The target is a copper-binding protein from Leptospira: MFEFRVENMTCASCAGVITKAIKTVDPNVHVNVEVASQRVFVRSERSERELADLIEECGYPVLNASSVYESAEKGERS

The starting design is a 93-residue minibinder: SSPFRLFLKLSRKVRRKHNKRFLKIAKKFSPEDYKKILELADIKDEDSAEEISDAQFTILNIALALFIEKVMNSGDEEARKAVAKALEDAAND

Predicted structure:
Amino acid sequence: MFEFRVENMTCASCAGVITKAIKTVDPNVHVNVEVASQRVFVRSERSERELADLIEECGYPVLNASSVYESAEKGERS
Amino acid sequence: SSPFRLFLKLSRKVRRKHNKRFLKIAKKFSPEDYKKILELADIKDEDSAEEISDAQFTILNIALALFIEKVMNSGDEEARKAVAKALEDAAND
């Protein structure tokens, strides 16, 4: 699972655009968009770099990306 | 660098100008993919590809990136040559 920190994602409709874009590339993807924190979480067979390019194509520059464990997400030290 | 990423790294201005050509390639070599791309992007045909909304343009670019990737990984040499030439021309524009 990948976590992307993005810029310019300030509205609820942003989540829909990103979700549609990524599902177009991988119909079985699991996507969670956290607008308030400007984070996008993606579980996909696509590479981190390809997913970052998709998010930027939607208009949201990617500041950083990382791999995260879903089950370990609650234990994350910020 | 993958064909998917190469296409998406082109400037949006260049892609607006060249996407019609990629749609024509899809129409010629994979009519089924052509129809899917039009449906996803909510556009009528390749002639409309230059005057669509930013939202339609975003989906069109993503659908075309997928199509380009599919062709470049396929055994269809003529389709690969057509896509490769179109990518090269767009990159030099």

The site is mostly helical. One stretch of the target presents Val17, Lys20, Ala21, Thr24 and Val25. The other carries Arg49, Leu54, Cys58 and three acids (Glu50, Asp53 and Glu57), with Arg46 on a loop nearby. All structures and binding effects here are computer predictions, not measurements. Each variant is built on and compared with the template, meaning the best design so far.

## Variant 1: R12A

R12A is expected to reduce affinity. Arg12, on binder helix 2, holds target Glu57 through both a salt bridge and a hydrogen bond to its backbone. Alanine can make neither.

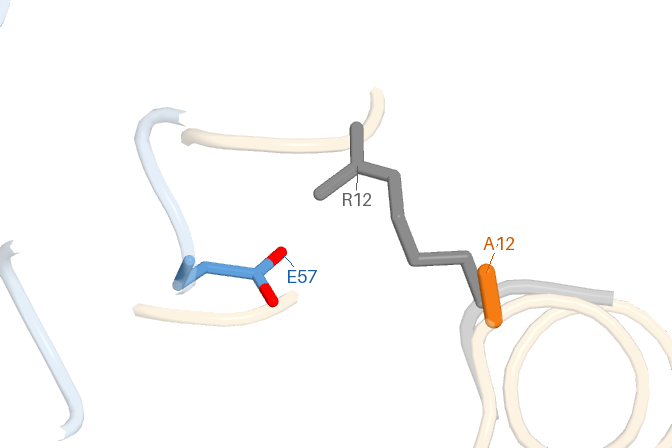
R12A near target Glu57, with the old side chain in gray, the new one in orange and the target in blue. Each close-up shows one of several predicted models, with close polar atoms joined by dashes; the text goes by what most predictions agree on, which may be fewer bonds.

## Variant 2: R5E and E69D

Together, R5E and E69D leave predicted binding about the same. Arg5 on binder helix 1 loses its salt bridge to target Asp53, and position 69 on helix 5 loses its bridge to target Arg46. Relief of repulsion from target Arg49 and Glu50, respectively, may compensate. Neither mutation is kept.

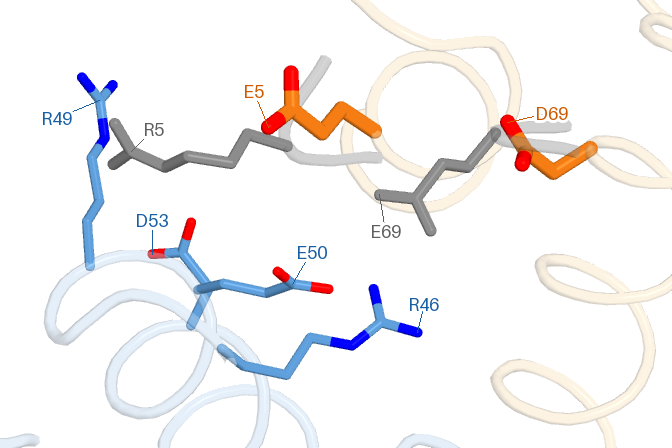
R5E and E69D with target Arg46, Arg49, Glu50 and Asp53.

## Variant 3: I59E

The predicted effect of I59E is strongly negative. Ile59 on binder helix 5 rests against target Lys20, so an acid might look attractive, but the variant has no reliable docking arrangement. The position probably needs nonpolar contact with the lysine's carbon chain.

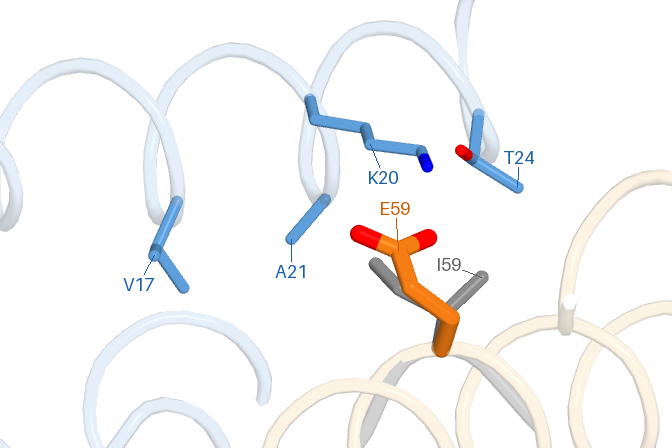
I59E laid onto the template's pose, with target Val17, Lys20, Ala21 and Thr24.

## Variant 4: L8N and E69Y

Combining L8N with E69Y is expected to hurt badly. The binder gives up a helix 1 leucine that lies against target Glu57, plus the charge that pairs with target Arg46. The resulting complex is too uncertain to read, and neither mutation can be singled out.

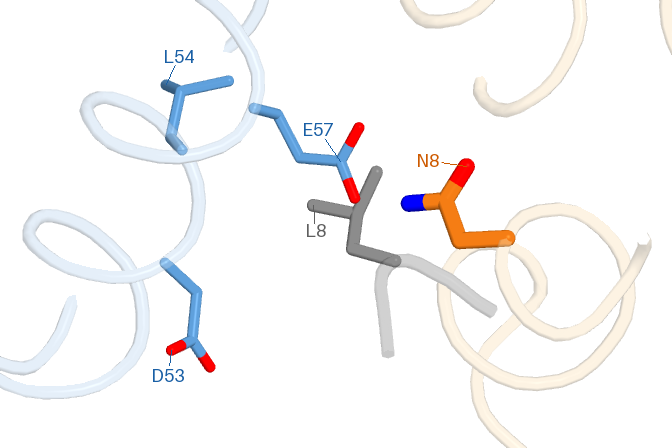
L8N with target Asp53, Leu54 and Glu57.

## Variant 5: L8H

L8H has a negative predicted effect. His8 still touches target Glu57, but binder Asn61 loses its hydrogen bond to that residue and binder Ile62 loses its packing there. The rigid, more polar ring may disturb its neighbors' fit.

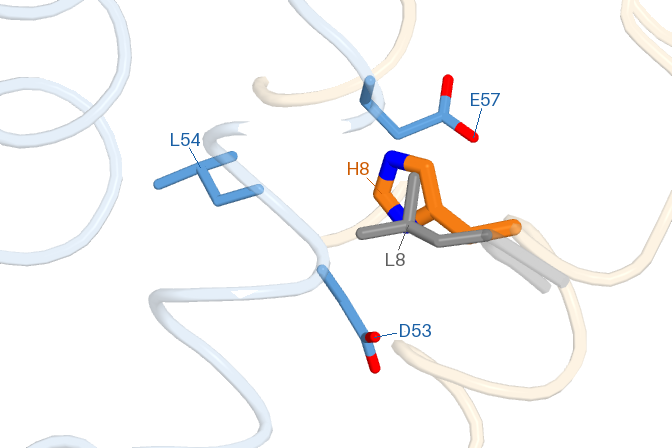
L8H with target Asp53, Leu54 and Glu57.

## Variant 6: L40N and I62V

L40N plus I62V is expected to enhance affinity greatly, and this becomes the template. Leu40 on binder helix 3 only grazes target Lys20 and Thr24, whereas Asn40 makes a backbone hydrogen bond with Lys20 and sits against Thr24. On helix 5, the smaller Val62 keeps target Ala21, Thr24 and Leu54 while releasing Glu57. The gain could reflect the new bond, an easier fit, or both.

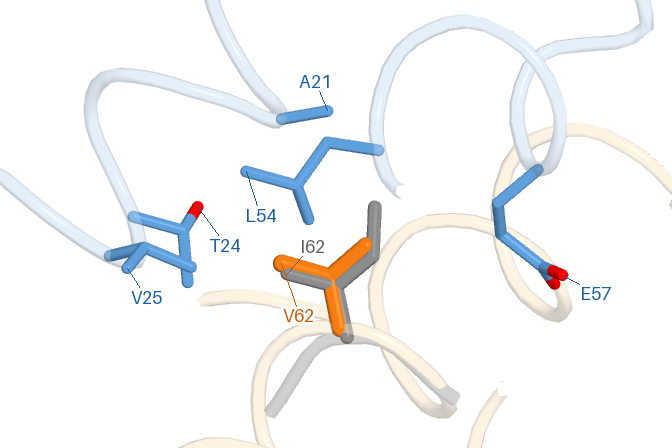
I62V with target Ala21, Thr24, Val25, Leu54 and Glu57.

## Variant 7: S2N and E69D

Pairing S2N with E69D is expected to hurt. Asn2, in a binder loop, gains a hydrogen bond to target Glu50, and Asp69 retains the bridge to target Arg46. Binder Arg5 slips off Glu50, but the contacts offer little else to explain the decline.

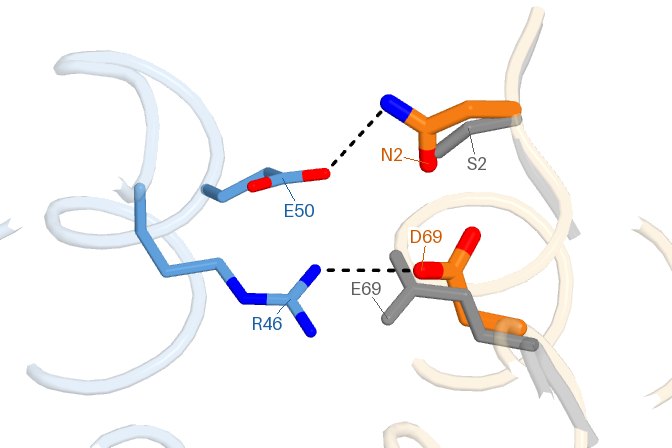
E69D and S2N with target Arg46 and Glu50.

## Variant 8: S2N

Alone, S2N is predicted to be neutral and is not kept here. The hydrogen bond to target Glu50 again replaces serine's glancing contact, with no evident benefit. This points to E69D as the liability in the previous pair.

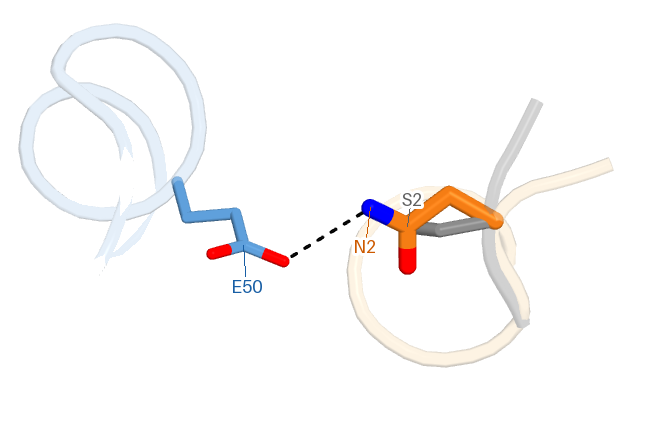
S2N beside target Glu50.

## Variant 9: R15S and L66A

For R15S with L66A, the predicted effect is negative. Serine cannot replace the salt bridge from Arg15, on binder helix 2, to target Glu57, and binder Arg12 loses its bond to that residue's backbone. Position 66 on helix 5 stays in marginal contact, making the lost arginine the likelier cause, though it is not tested alone.

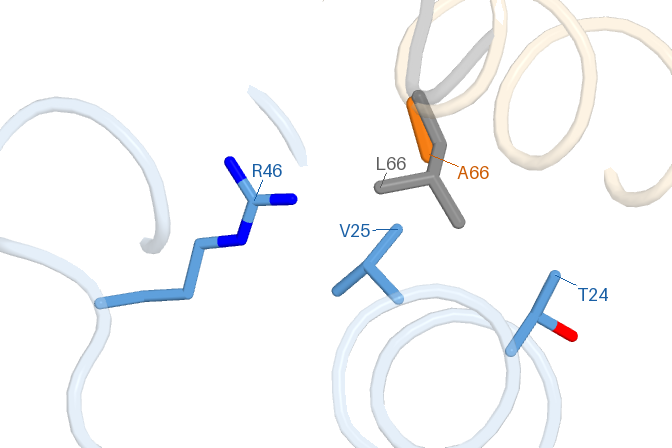
L66A with target Thr24, Val25 and Arg46.

## Variant 10: R15E and L66F

R15E and L66F together are expected to reduce affinity. The larger Phe66 reaches target Val25, but Glu15 gives up the bridge to target Glu57, and binder Arg12 again loses its backbone bond. The added packing apparently cannot cover those losses.

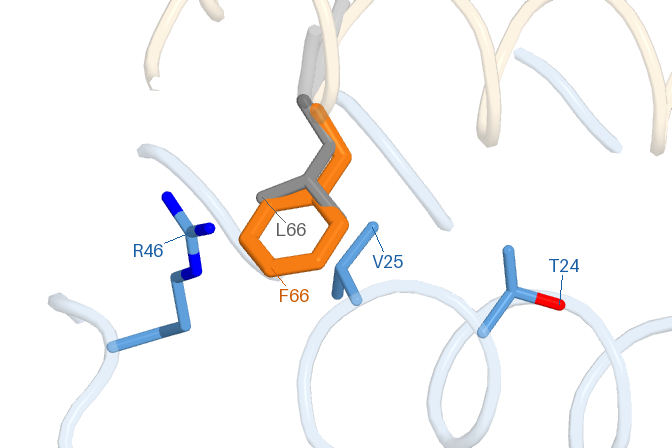
L66F with target Thr24, Val25 and Arg46.

## Variant 11: R5N

R5N is expected to hurt severely. Arg5 lies along target Arg49 and Glu50 and pairs with Asp53, while the short, neutral asparagine hardly reaches them. The template's salt bridge from binder Lys9 to Asp53 also disappears. Lost reach is probably not the whole story, since R5E is tolerated alongside E69D in the starting design.

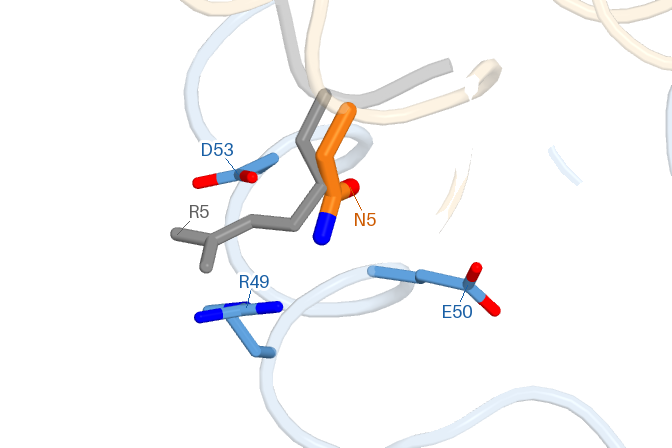
R5N with target Arg49, Glu50 and Asp53.

## Variant 12: R12K and E69Q

The predicted effect of R12K with E69Q is negative. Lys12 keeps the charge but only brushes target Glu57, perhaps because it lacks arginine's broad hydrogen-bonding head. Neutral Gln69 also forfeits the bridge to target Arg46, so either mutation could be responsible.

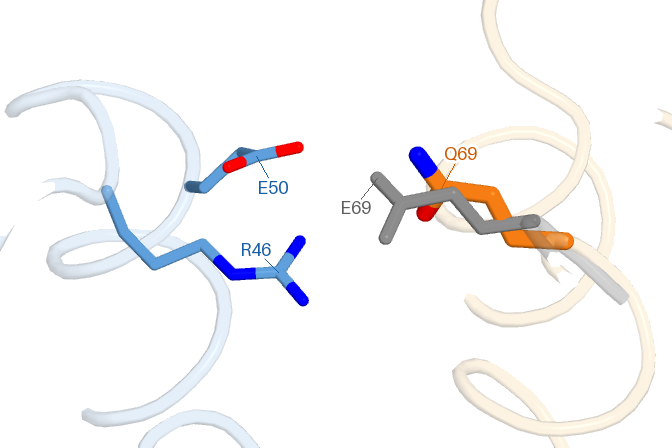
E69Q with target Arg46 and Glu50.

## Variant 13: R12L and L66E

R12L with L66E is expected to reduce affinity sharply. Glu66 gains a salt bridge to target Arg46 and contact with Val25, but Leu12 lets go of target Glu57 and binder Lys9 loses Asp53. The new bridge seems a poor trade for the grip on these acids.

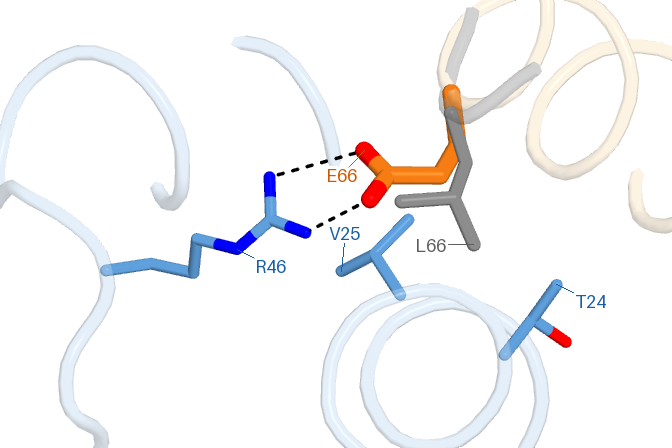
L66E with target Thr24, Val25 and Arg46.

## Variant 14: R12K and T58N

Combining R12K and T58N has a strongly negative predicted effect. Thr58 on binder helix 5 normally nestles against target Glu57 and Cys58, and this variant cannot be placed with confidence. R12K appears in the milder variant 12 too, which suggests that losing the compact, branched threonine adds damage.

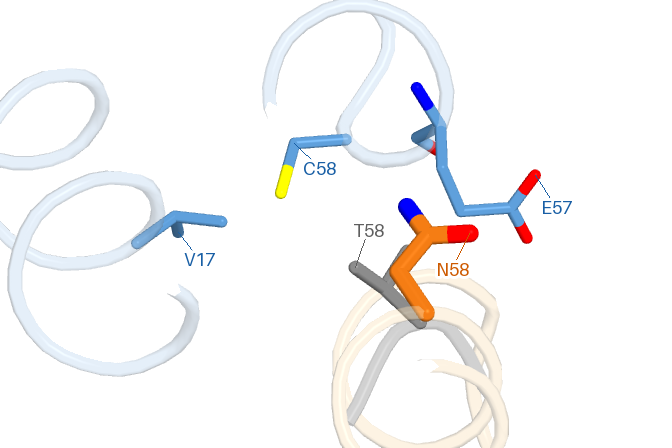
T58N with target Val17, Glu57 and Cys58.

## Variant 15: L66A and E69D

L66A together with E69D is expected to help, and both enter the template. Ala66 settles against target Val25, which leucine only skims, while Asp69 keeps the bridge to target Arg46. Binder Ser2, Phe4 and Leu8 gain contacts with target Glu50, Arg46 and Asp53, respectively. Each mutation appears in an earlier losing pair, so shortening both side chains at once may be what lets the binder seat better.

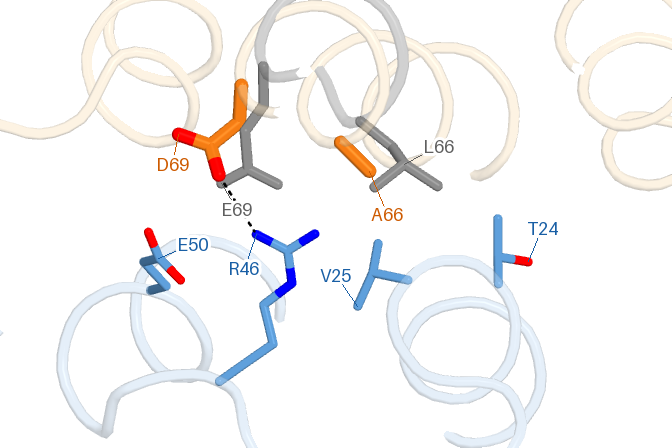
E69D and L66A with target Thr24, Val25, Arg46 and Glu50.

## Variant 16: F4N

F4N is expected to reduce affinity substantially. Phe4 on binder helix 1 spreads its ring across target Val25, Arg46 and Glu50. Asparagine makes no lasting contact, and binder Ser2 and Arg5 lose contacts too, suggesting that the ring steadies this whole end.

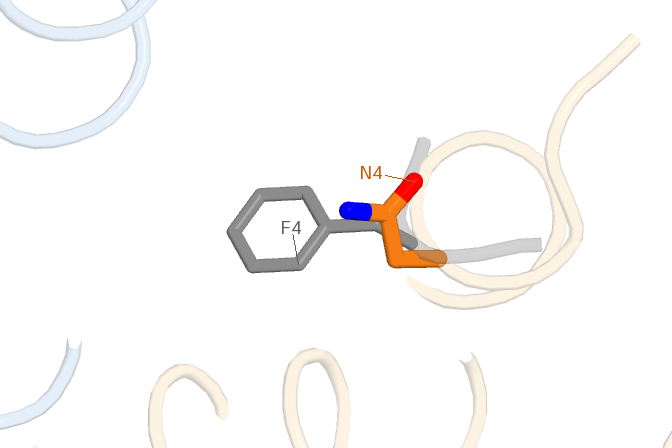
F4N with the old binder laid onto the new pose, and no target residue near enough to draw.

## Variant 17: S2V and R12H

With S2V and R12H, the predicted effect is strongly negative. Valine has no hydroxyl to hydrogen-bond with target Glu50. Histidine, shorter than arginine and mostly uncharged, scarcely reaches target Glu57. Both losses may contribute.

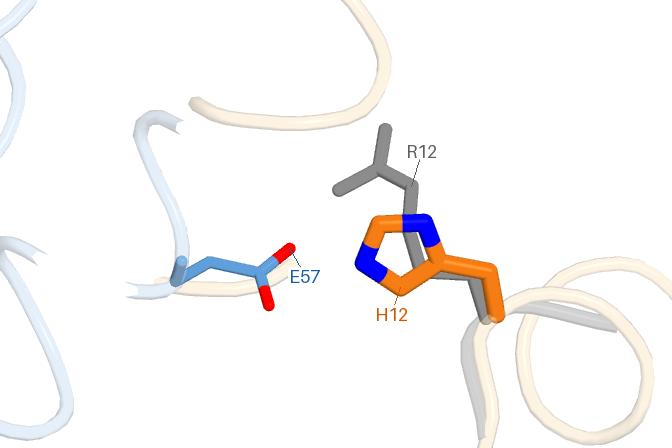
R12H beside target Glu57.

## Variant 18: S2N

On the current template, S2N is expected to enhance affinity, and it is carried forward. Asn2 keeps serine's hydrogen bond to target Glu50 and adds packing against it. The same mutation is neutral in variant 8, so its value appears to depend on the fit created by L66A and E69D.

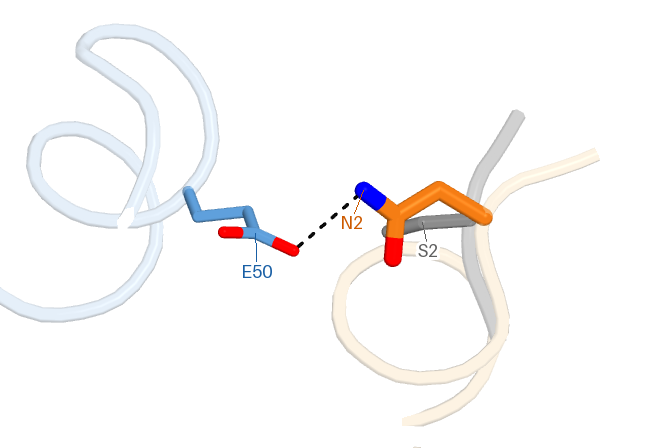
S2N with target Glu50.

## Variant 19: N2S and R5K

N2S plus R5K is expected to hurt considerably. Ser2 makes no stable contact, and Lys5 loses arginine's packing and its salt bridge to target Asp53. The reversion alone would merely restore the previous template, so the larger drop suggests that lysine is a poor substitute.

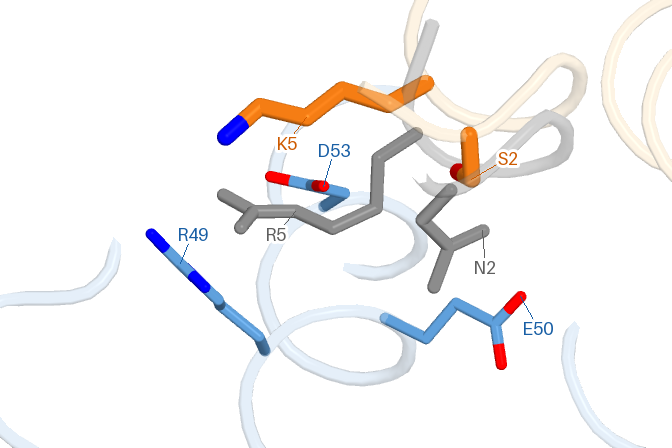
R5K and N2S with target Arg49, Glu50 and Asp53.

## What this target wants

The best design overall is variant 18, which carries S2N, L40N, I62V, L66A and E69D and is predicted to bind far better than the start, with a confidently modelled interface: SNPFRLFLKLSRKVRRKHNKRFLKIAKKFSPEDYKKILENADIKDEDSAEEISDAQFTILNVALAAFIDKVMNSGDEEARKAVAKALEDAAND

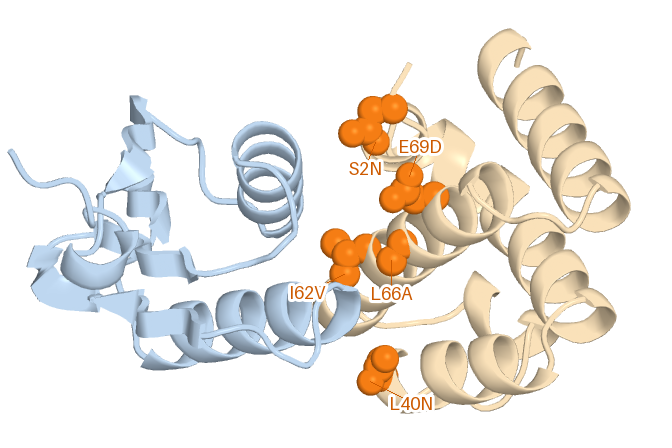
The final complex, with the target in pale blue, the binder in pale orange and side chains changed from the start as orange spheres.

The predictions favor arginines facing the target's acidic helix: binder Arg12 and Arg15 on Glu57, supported by a hydrogen bond from Asn61, and binder Arg5 on Asp53. Every variant replacing Arg12 or Arg15 fares worse, though most carry a second mutation. Charge alone seems insufficient, as lysine fails to keep the bridges at positions 5 and 12.

For packing, they favor a binder with aromatic Phe4, aliphatic Leu8 and Ile59, and compact Thr58. Small Val62 and Ala66 suit the target patch around Ala21, Thr24 and Val25, although each arrives with a partner mutation. Around the edge, binder Asn2, Asn40 and Asp69 make polar contacts with target Glu50, Lys20 and Arg46, respectively.

The predictions argue against shortening the interface arginines or putting polar or charged side chains at binder positions 4, 8 and 59. Positions 2, 66 and 69 are best judged together, since a mutation's predicted effect there depends on what accompanies it.